# Side-chain changes at the interface of a minibinder and an ArsR family regulator

The starting design was a 73-residue minibinder of three helices, set against a bacterial ArsR family transcriptional regulator.

Target sequence: MYTGTTSKPVNTEKMQRAIFVLETLSDANSKQVLETIKGHRSTTFFELMIYTGINSEELEVLLDKLCDTGAIIQEEVGWHSRFSVDEKRLSALAACAKALARGARF

Starting binder sequence: SEERREAKIERFRRFFRRARRNPRRSDDATVEEILSAISEAFEEYVESGNKDTYAAEAFSRMMKLIVFLADIL

Folding the sequences together gives this model.
């Protein structure tokens, strides 16, 4: 029992998913993009390139990740995608992180 | 020793139970996934007698990211 006779998988998809969300949100470019979208209420891809200076290849990957975490919402408006921040989710994530960080200091 | 280790384990379990029980808290699915992942990694590590290095690495990484995220959000 002490030496790995447990049959439960370690490093599950659940742990990988949590790490993905936390890593994506902890990235400096993510912070910049989120602040930019929030400040304009919504933006297009092209506007984000201009405002942030992030090249299109990196920005495309980052926006896909941010959508996948649920931090931003992509809507199709005519011929363009517009991105907005899910304020409720981001606030919940922030509150969770702050609560856990206080506990971790012990 | 062993008594100090068990006290730290129980202190963290108590803290984590309180965090999960205060759902005003968040009923957000993503938040619950993160809380569940952290709890699971911690308990796998403890149940292995601190031998499951994979669970230890996952727990440590999530907590480091949580601390960093708390600072920037």
């Amino acid at each position: 029992m002490y030496t790995g006779t447990t049959s439960k998988p370690v490093n599950t998809e659940k742990m990988q998913r949590a790490i993905f969300v936390l890593e994506t949100l902890s990235d400096a470019n993510s912070k910049q993009v989120l602040e930019t979208i929030k400040g304009h209420r919504s933006t297009t891809f092209f506007e984000l390139m201009i405002y942030t200076g992030i090249n299109s290849e990196e920005l495309e990957v980052l926006l896909d990740k941010l959508c996948d975490t649920g931090a931003i919402i992509q809507e199709e408006v005519g011929w363009h995608s517009r991105f907005s921040v899910d304020e409720k989710r981001l606030s919940a994530l922030a509150a969770c992180a702050k609560a856990l960080a206080r506990g971790a200091r012990f | 020793s062993e008594e100090r280790r068990e006290a730290k384990i129980e202190r963290f379990r108590r803290f984590f139970r309180r965090a999960r029980r205060n759902p005003r808290r968040s009923d957000d699915a993503t938040v619950e996934e993160i809380l569940s992942a952290i709890s699971e990694a911690f308990e796998e590590y403890v149940e292995s007698g601190n031998k499951d290095t994979y669970a230890a690495e996952a727990f440590s990484r999530m907590m480091k990211l949580i601390v960093f995220l708390a600072d920037i959000l």

All structures and binding effects described here were computed, and none is an experimental measurement.

The binder lay mainly across two target helices, one near each end of the chain. Its second and third helices placed Val31, Ile34, Leu35, Met62, Ile66 and Leu69 on a nonpolar surface that included the target's Leu22, Leu25, Leu93, Cys96, Ala97 and Leu100, while its first helix covered the target's C-terminal end. Binder Asp28, Glu33, Glu40 and Arg61 formed salt bridges with target Arg89, Arg17, Lys14 and Glu23, respectively. Each variant was made from, and compared with, the baseline, meaning the best design up to that point.

## The face of the target's C-terminal helix

Carrying A70K, the binder was predicted to attach far less firmly, and the mutation was discarded. Ala70, in the binder's third helix, had rested against target Ala97 and Lys98. The lysine variant could not be placed reliably, so its contacts are unknown. A long, positive side chain probably lacked room here and may also have been repelled by Lys98.

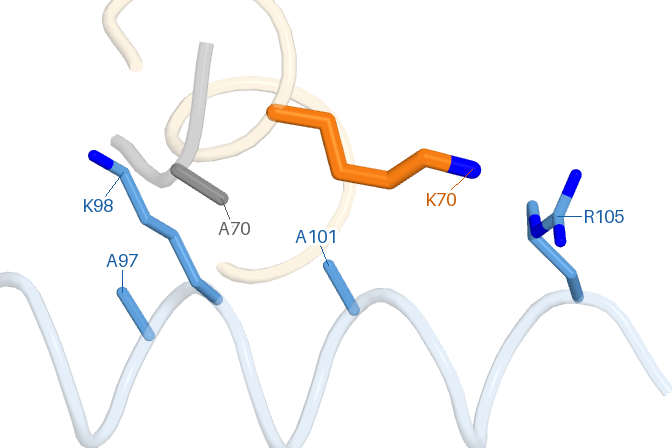
A70K laid onto the earlier design's pose near target Ala97, Lys98, Ala101 and Arg105, with the old side chain gray, the new one orange and target residues blue. Only one of the repeated predictions is pictured each time, with dashes for its possible hydrogen bonds; the text goes by what most predictions agree on, which may be fewer bonds.

F16I, in the first helix, was a predicted improvement and entered the baseline. Phe16 had packed against target Leu100, which the isoleucine only grazed. Direct contact therefore does not explain the gain, although a smaller nonpolar residue may have let the neighbouring side chains settle more easily.

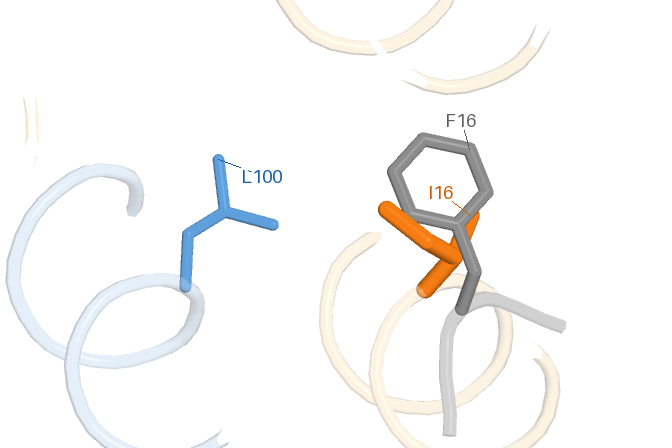
F16I beside target Leu100.

## The second helix and its neighbours

With E40W engineered into the second helix, the binder was expected to be a looser partner, and Glu40 was kept. Its salt bridge to target Lys14 gave way to tryptophan packing on target Asn11 and Met15. Binder Met62 also reached Met15, and binder Leu65 gained a backbone hydrogen bond with target Ser26. These additions apparently did not repay the loss of the charge pair.

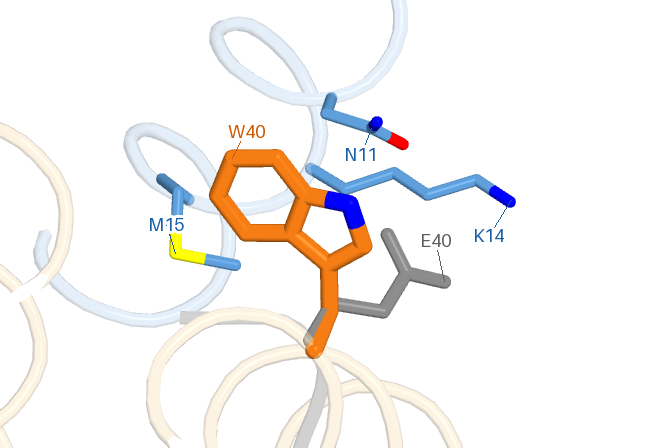
E40W with target Asn11, Lys14 and Met15.

Carrying T30N + I66L, the binder was modelled as attaching less firmly, and neither mutation was retained. In the second helix, position 30 exchanged packing on target Val21 for a hydrogen bond to the backbone of target Thr69. In the third, Leu66 met the same target residues as the isoleucine, namely Leu22, Ala97 and Leu100. Binder Ile34 gained contact with target Ala18, while binder Ala58 lost target Met15. Either the more polar residue or the altered branching could have been responsible.

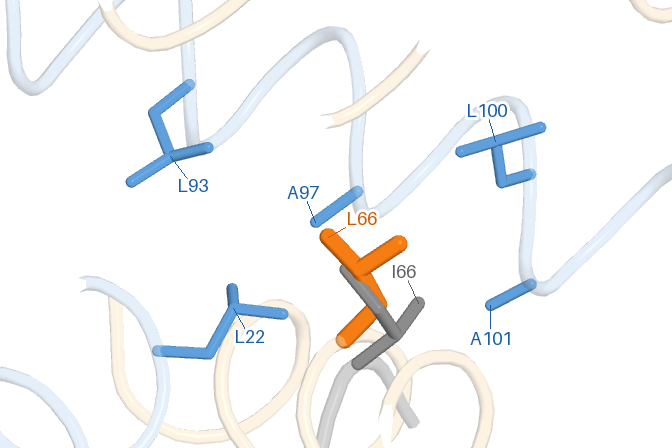
I66L among target Leu22, Leu93, Ala97, Leu100 and Ala101.

T30L was computed to improve on the baseline and was carried forward alongside F16I. The leucine preserved the threonine's contact with target Val21 and also packed on target Arg89. An arginine offers a stretch of hydrocarbon below its charged tip, so a longer nonpolar side chain plausibly covered both residues without burying a hydroxyl group.

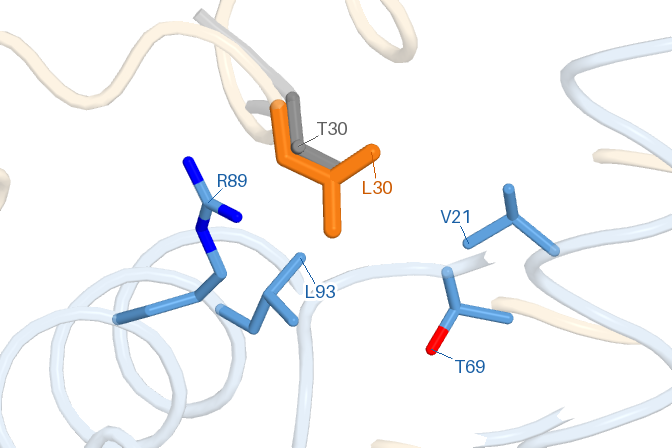
T30L with target Val21, Thr69, Arg89 and Leu93.

## The third helix along the target's N-terminal helix

Introducing A58Q made the binder a looser partner in the prediction, so the baseline stood. Ala58 had packed on target Met15, whereas the glutamine merely brushed Met15 and Ile19. A backbone hydrogen bond appeared elsewhere, between binder Ile72 and target Lys31. A methyl group seemed to suit this nonpolar patch better than a long side chain ending in an amide.

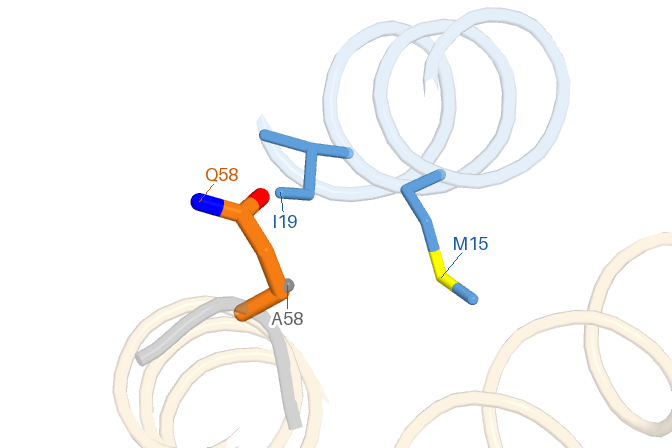
A58Q next to target Met15 and Ile19.

Carrying E44N + L65W, the binder was expected to hold the target less firmly, and the pair was dropped. Position 44, in the second helix, traded a glancing contact with target Lys8 for equally faint ones with Asn11 and Met15. Trp65 kept the leucine's packing on target Leu22 and Glu23, adding contact with Ser26 and a hydrogen bond to Glu23. However, binder Phe15 lost its hold on target Ala99 and Leu100. The bulky ring may have disturbed the fit at a distance, but the two mutations were not separated.

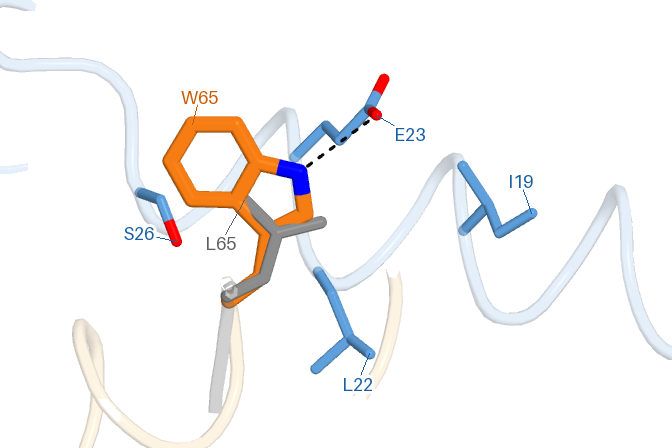
L65W with target Ile19, Leu22, Glu23 and Ser26.

## The first helix and the contacts around target Cys96 and Leu100

F12M + F15A was a predicted advance over the baseline, and both first-helix mutations were adopted. Phe12 had made no lasting target contact, and the methionine lightly touched target Leu100. Phe15 had packed on target Ala99, Leu100 and Gly103, of which the alanine kept only Gly103. As with F16I, removing aromatic bulk may have eased the helix's fit, although the contacts offer no direct explanation and neither mutation can be credited alone.

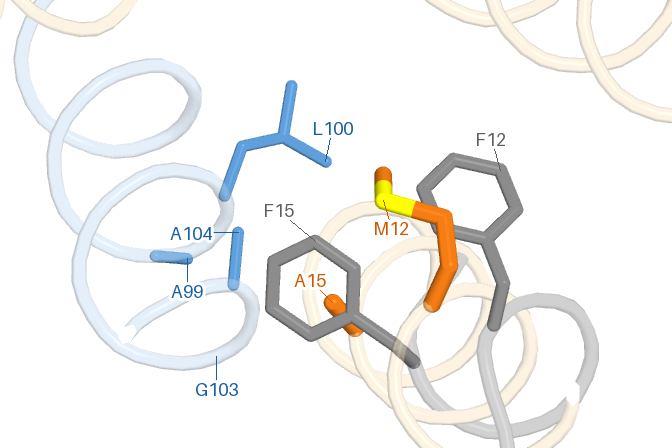
F12M + F15A near target Ala99, Leu100, Gly103 and Ala104.

With V31F + Y54T, the binder was modelled as a much looser partner, and the variant was rejected. Val31, in the second helix, had fitted against target Ala92, Leu93 and Cys96. The phenylalanine lost Leu93, and the whole binder shifted on the target. In the third helix, Thr54 kept none of the tyrosine's packing on target Thr12 and Met15. An oversized ring at position 31 could account for the shift, but this variant alone could not assign the cause.

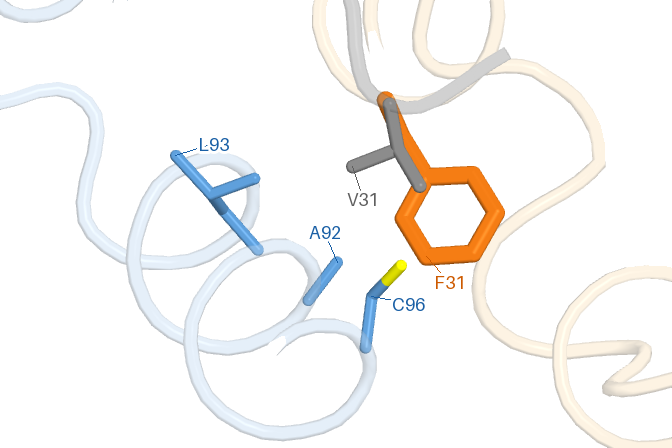
V31F against target Ala92, Leu93 and Cys96.

## The loops and the rim of the interface

Carrying R24S, the binder was predicted to attach about as firmly as before, and the baseline was unchanged. Arg24, in the loop after the first helix, had only skimmed target Ala95, and the serine made no persistent contact. The arginine apparently contributed little.

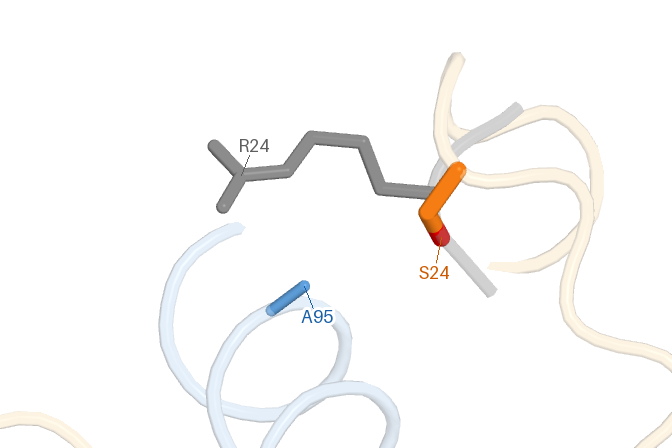
R24S near target Ala95.

E33Q brought essentially no computed change and was not adopted. The salt bridge from this second-helix position to target Arg17 dwindled to a light touch, while binder Glu40 gained packing on target Val10. This charge pair seemed dispensable, as can happen when water competes for both partners.

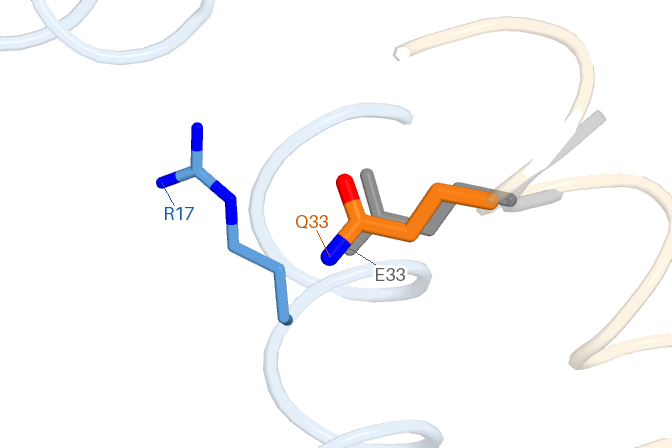
E33Q beside target Arg17.

With L73Y at its C-terminus, the binder was expected to remain an equivalent partner, and the leucine stayed. Leu73 had packed on target Leu93 and Ala94. The tyrosine lay instead on target Leu25 and Leu34 and hydrogen-bonded to the Leu25 backbone, while binder Ile72 gained a backbone hydrogen bond with target Lys31. The chain end appeared to exchange one adequate resting place for another.

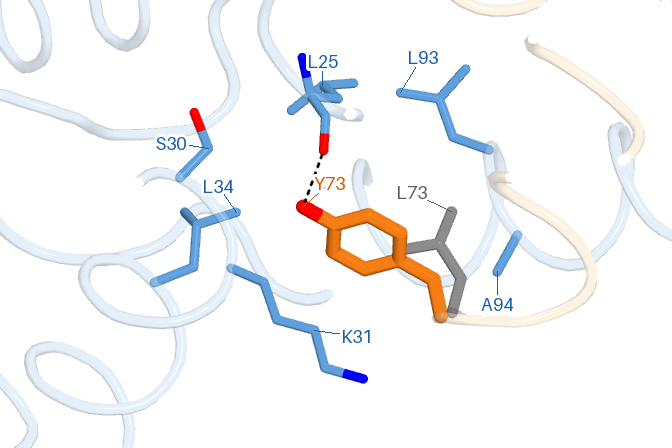
L73Y among target Leu25, Lys31, Leu34, Leu93 and Ala94.

## The target-facing side of the second helix and the loop before it

Carrying V31T, the binder was modelled as attaching with roughly equal firmness, so Val31 was kept. The threonine still packed on target Ala92 and Cys96 but replaced packing on Leu93 with a hydrogen bond to its backbone. Binder Asp28 also came to rest on Ala92. Threonine has nearly the shape of valine, and its hydroxyl found a partner, suggesting that size mattered here more than strict hydrophobicity.

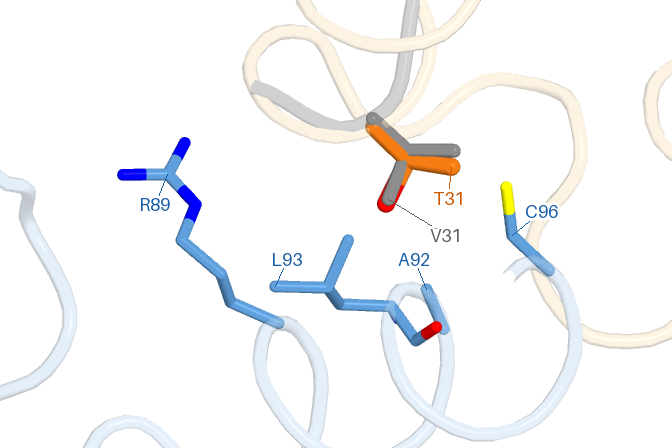
V31T with target Arg89, Ala92, Leu93 and Cys96.

S26A + A37S was predicted to be level with the baseline and was set aside. In the loop, position 26 kept a slight contact with target Lys88 and lost one with Ala92. In the helix, Ser37 retained the alanine's packing on target Lys14 and added Met15. Both exchanges were between small residues, which probably explains their limited effect.

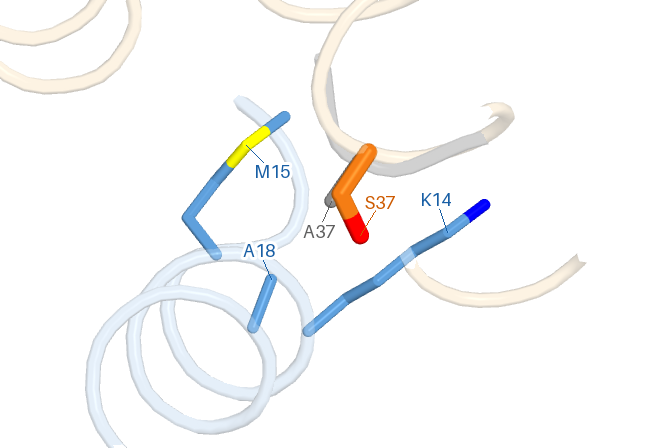
A37S next to target Lys14, Met15 and Ala18.

Introducing A29G left the binder's expected grip much the same, and the mutation was not retained. A marginal contact with target Arg89 disappeared, while binder Arg24 gained a hydrogen bond to target Ser91 and binder Glu40 packed on target Val10. Glycine often destabilizes helices, but no net cost was evident so near the start of this one.

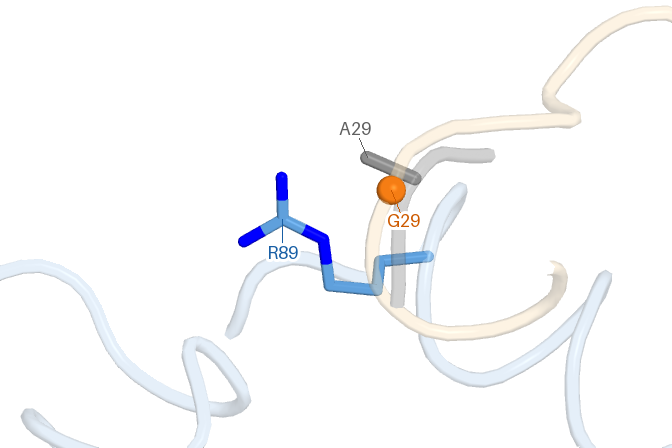
A29G near target Arg89.

Carrying R25H, the binder was computed to attach about equally well, and the baseline again stood. The loop arginine had just reached target Ala92, whereas the histidine packed on Ala92, Ala95 and Cys96. The contacts do not explain why this wider footprint brought no benefit.

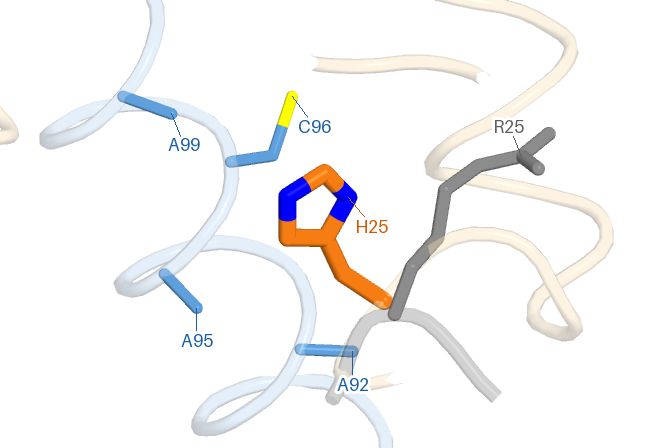
R25H with target Ala92, Ala95, Cys96 and Ala99.

## The patch around target Lys14 and Met15, and the binder's C-terminus

Y54E made no appreciable predicted difference and was not taken forward. The tyrosine's packing on target Thr12 and Met15 was replaced by a faint contact with Pro9. Since the ring could be spared, the earlier setback with V31F + Y54T more probably arose from Phe31, although threonine at position 54 was never tested alone.

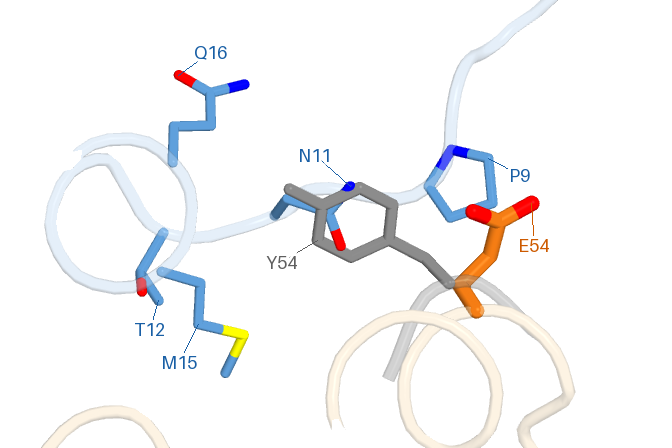
Y54E with target Pro9, Thr12 and Met15.

With A37V, the binder was expected to be a looser partner, so Ala37 remained. The valine extended the packing from target Lys14 to Met15 and Ala18, but Lys14 lost its hydrogen bond to binder Ser36 and its salt bridge to binder Glu40. Binder Ala15 also left target Gly103. Where serine had been tolerated, the branched valine seemed large enough to disrupt the polar contacts around it.

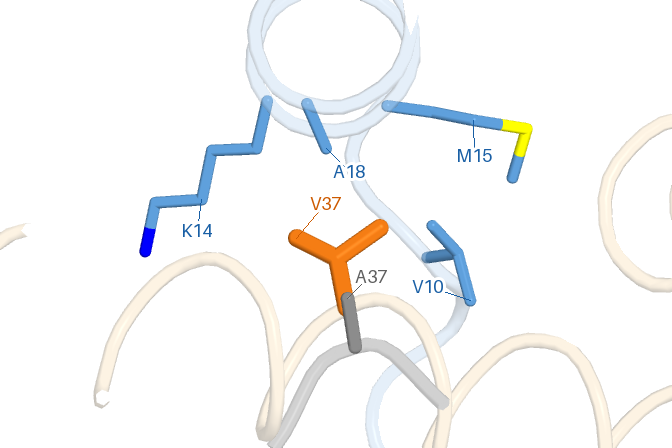
A37V among target Val10, Lys14, Met15 and Ala18.

Carrying E33D + I72P, the binder was predicted to attach less firmly, and both mutations were discarded. The shorter Asp33 lost the salt bridge to target Arg17, and Pro72 lost the isoleucine's slight contact with target Lys31. Binder Leu69 moved from target Ser26 to Leu93, while binder Ile66 and Leu73 lost target Leu22 and Ala94, respectively. Because E33Q had given up the same bridge without penalty, distortion of the third helix's end by proline was the likelier cause, though it was not isolated.

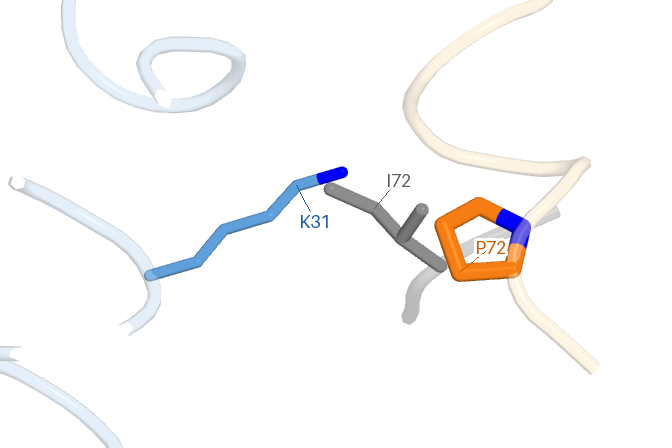
I72P beside target Lys31.

## The resulting design and the target's preferences

The best design combined F12M + F15A + F16I + T30L. Its predicted binding was far better than that of the starting design, and its interface was modelled with confidence.

Final binder sequence: SEERREAKIERMRRAIRRARRNPRRSDDALVEEILSAISEAFEEYVESGNKDTYAAEAFSRMMKLIVFLADIL

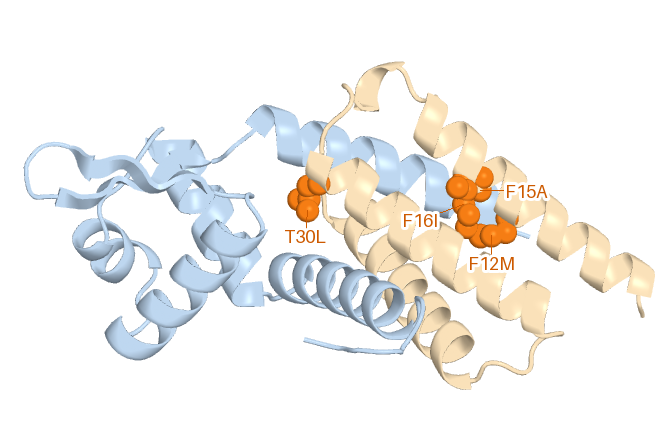
The whole final complex, with the target pale blue, the binder pale orange and the side chains that differ from the start shown as orange spheres.

The predictions favored a closely fitted, mostly aliphatic interface. Binder Ile34, Leu35, Met62, Leu65, Ile66 and Leu69 carried its centre, over target Leu22, Leu100 and their neighbours, although none was varied alone. Leucine was preferred at binder position 30, spanning target Val21 and Arg89, and position 31 suited a residue the size of valine or threonine. Small side chains were favored at binder positions 37, 58 and 70, facing target Lys14, Met15 and Ala97. In the first helix, smaller, nonaromatic residues were preferred to phenylalanine at position 16 and, as a pair, at 12 and 15.

Among polar contacts, the predictions favored keeping binder Ser36 and Glu40 on target Lys14, whereas the bridge to Arg17 appeared optional. Binder positions 24, 25, 26, 29, 54 and 73 tolerated change without gain. The changes to avoid were lysine at 70, glutamine at 58, valine at 37 and tryptophan at 40. Phenylalanine at 31, tryptophan at 65 and proline at 72 were also suspect, on the weaker evidence of paired mutations. Overall, the models rewarded side chains that fitted the available space more than those that simply touched more of the target.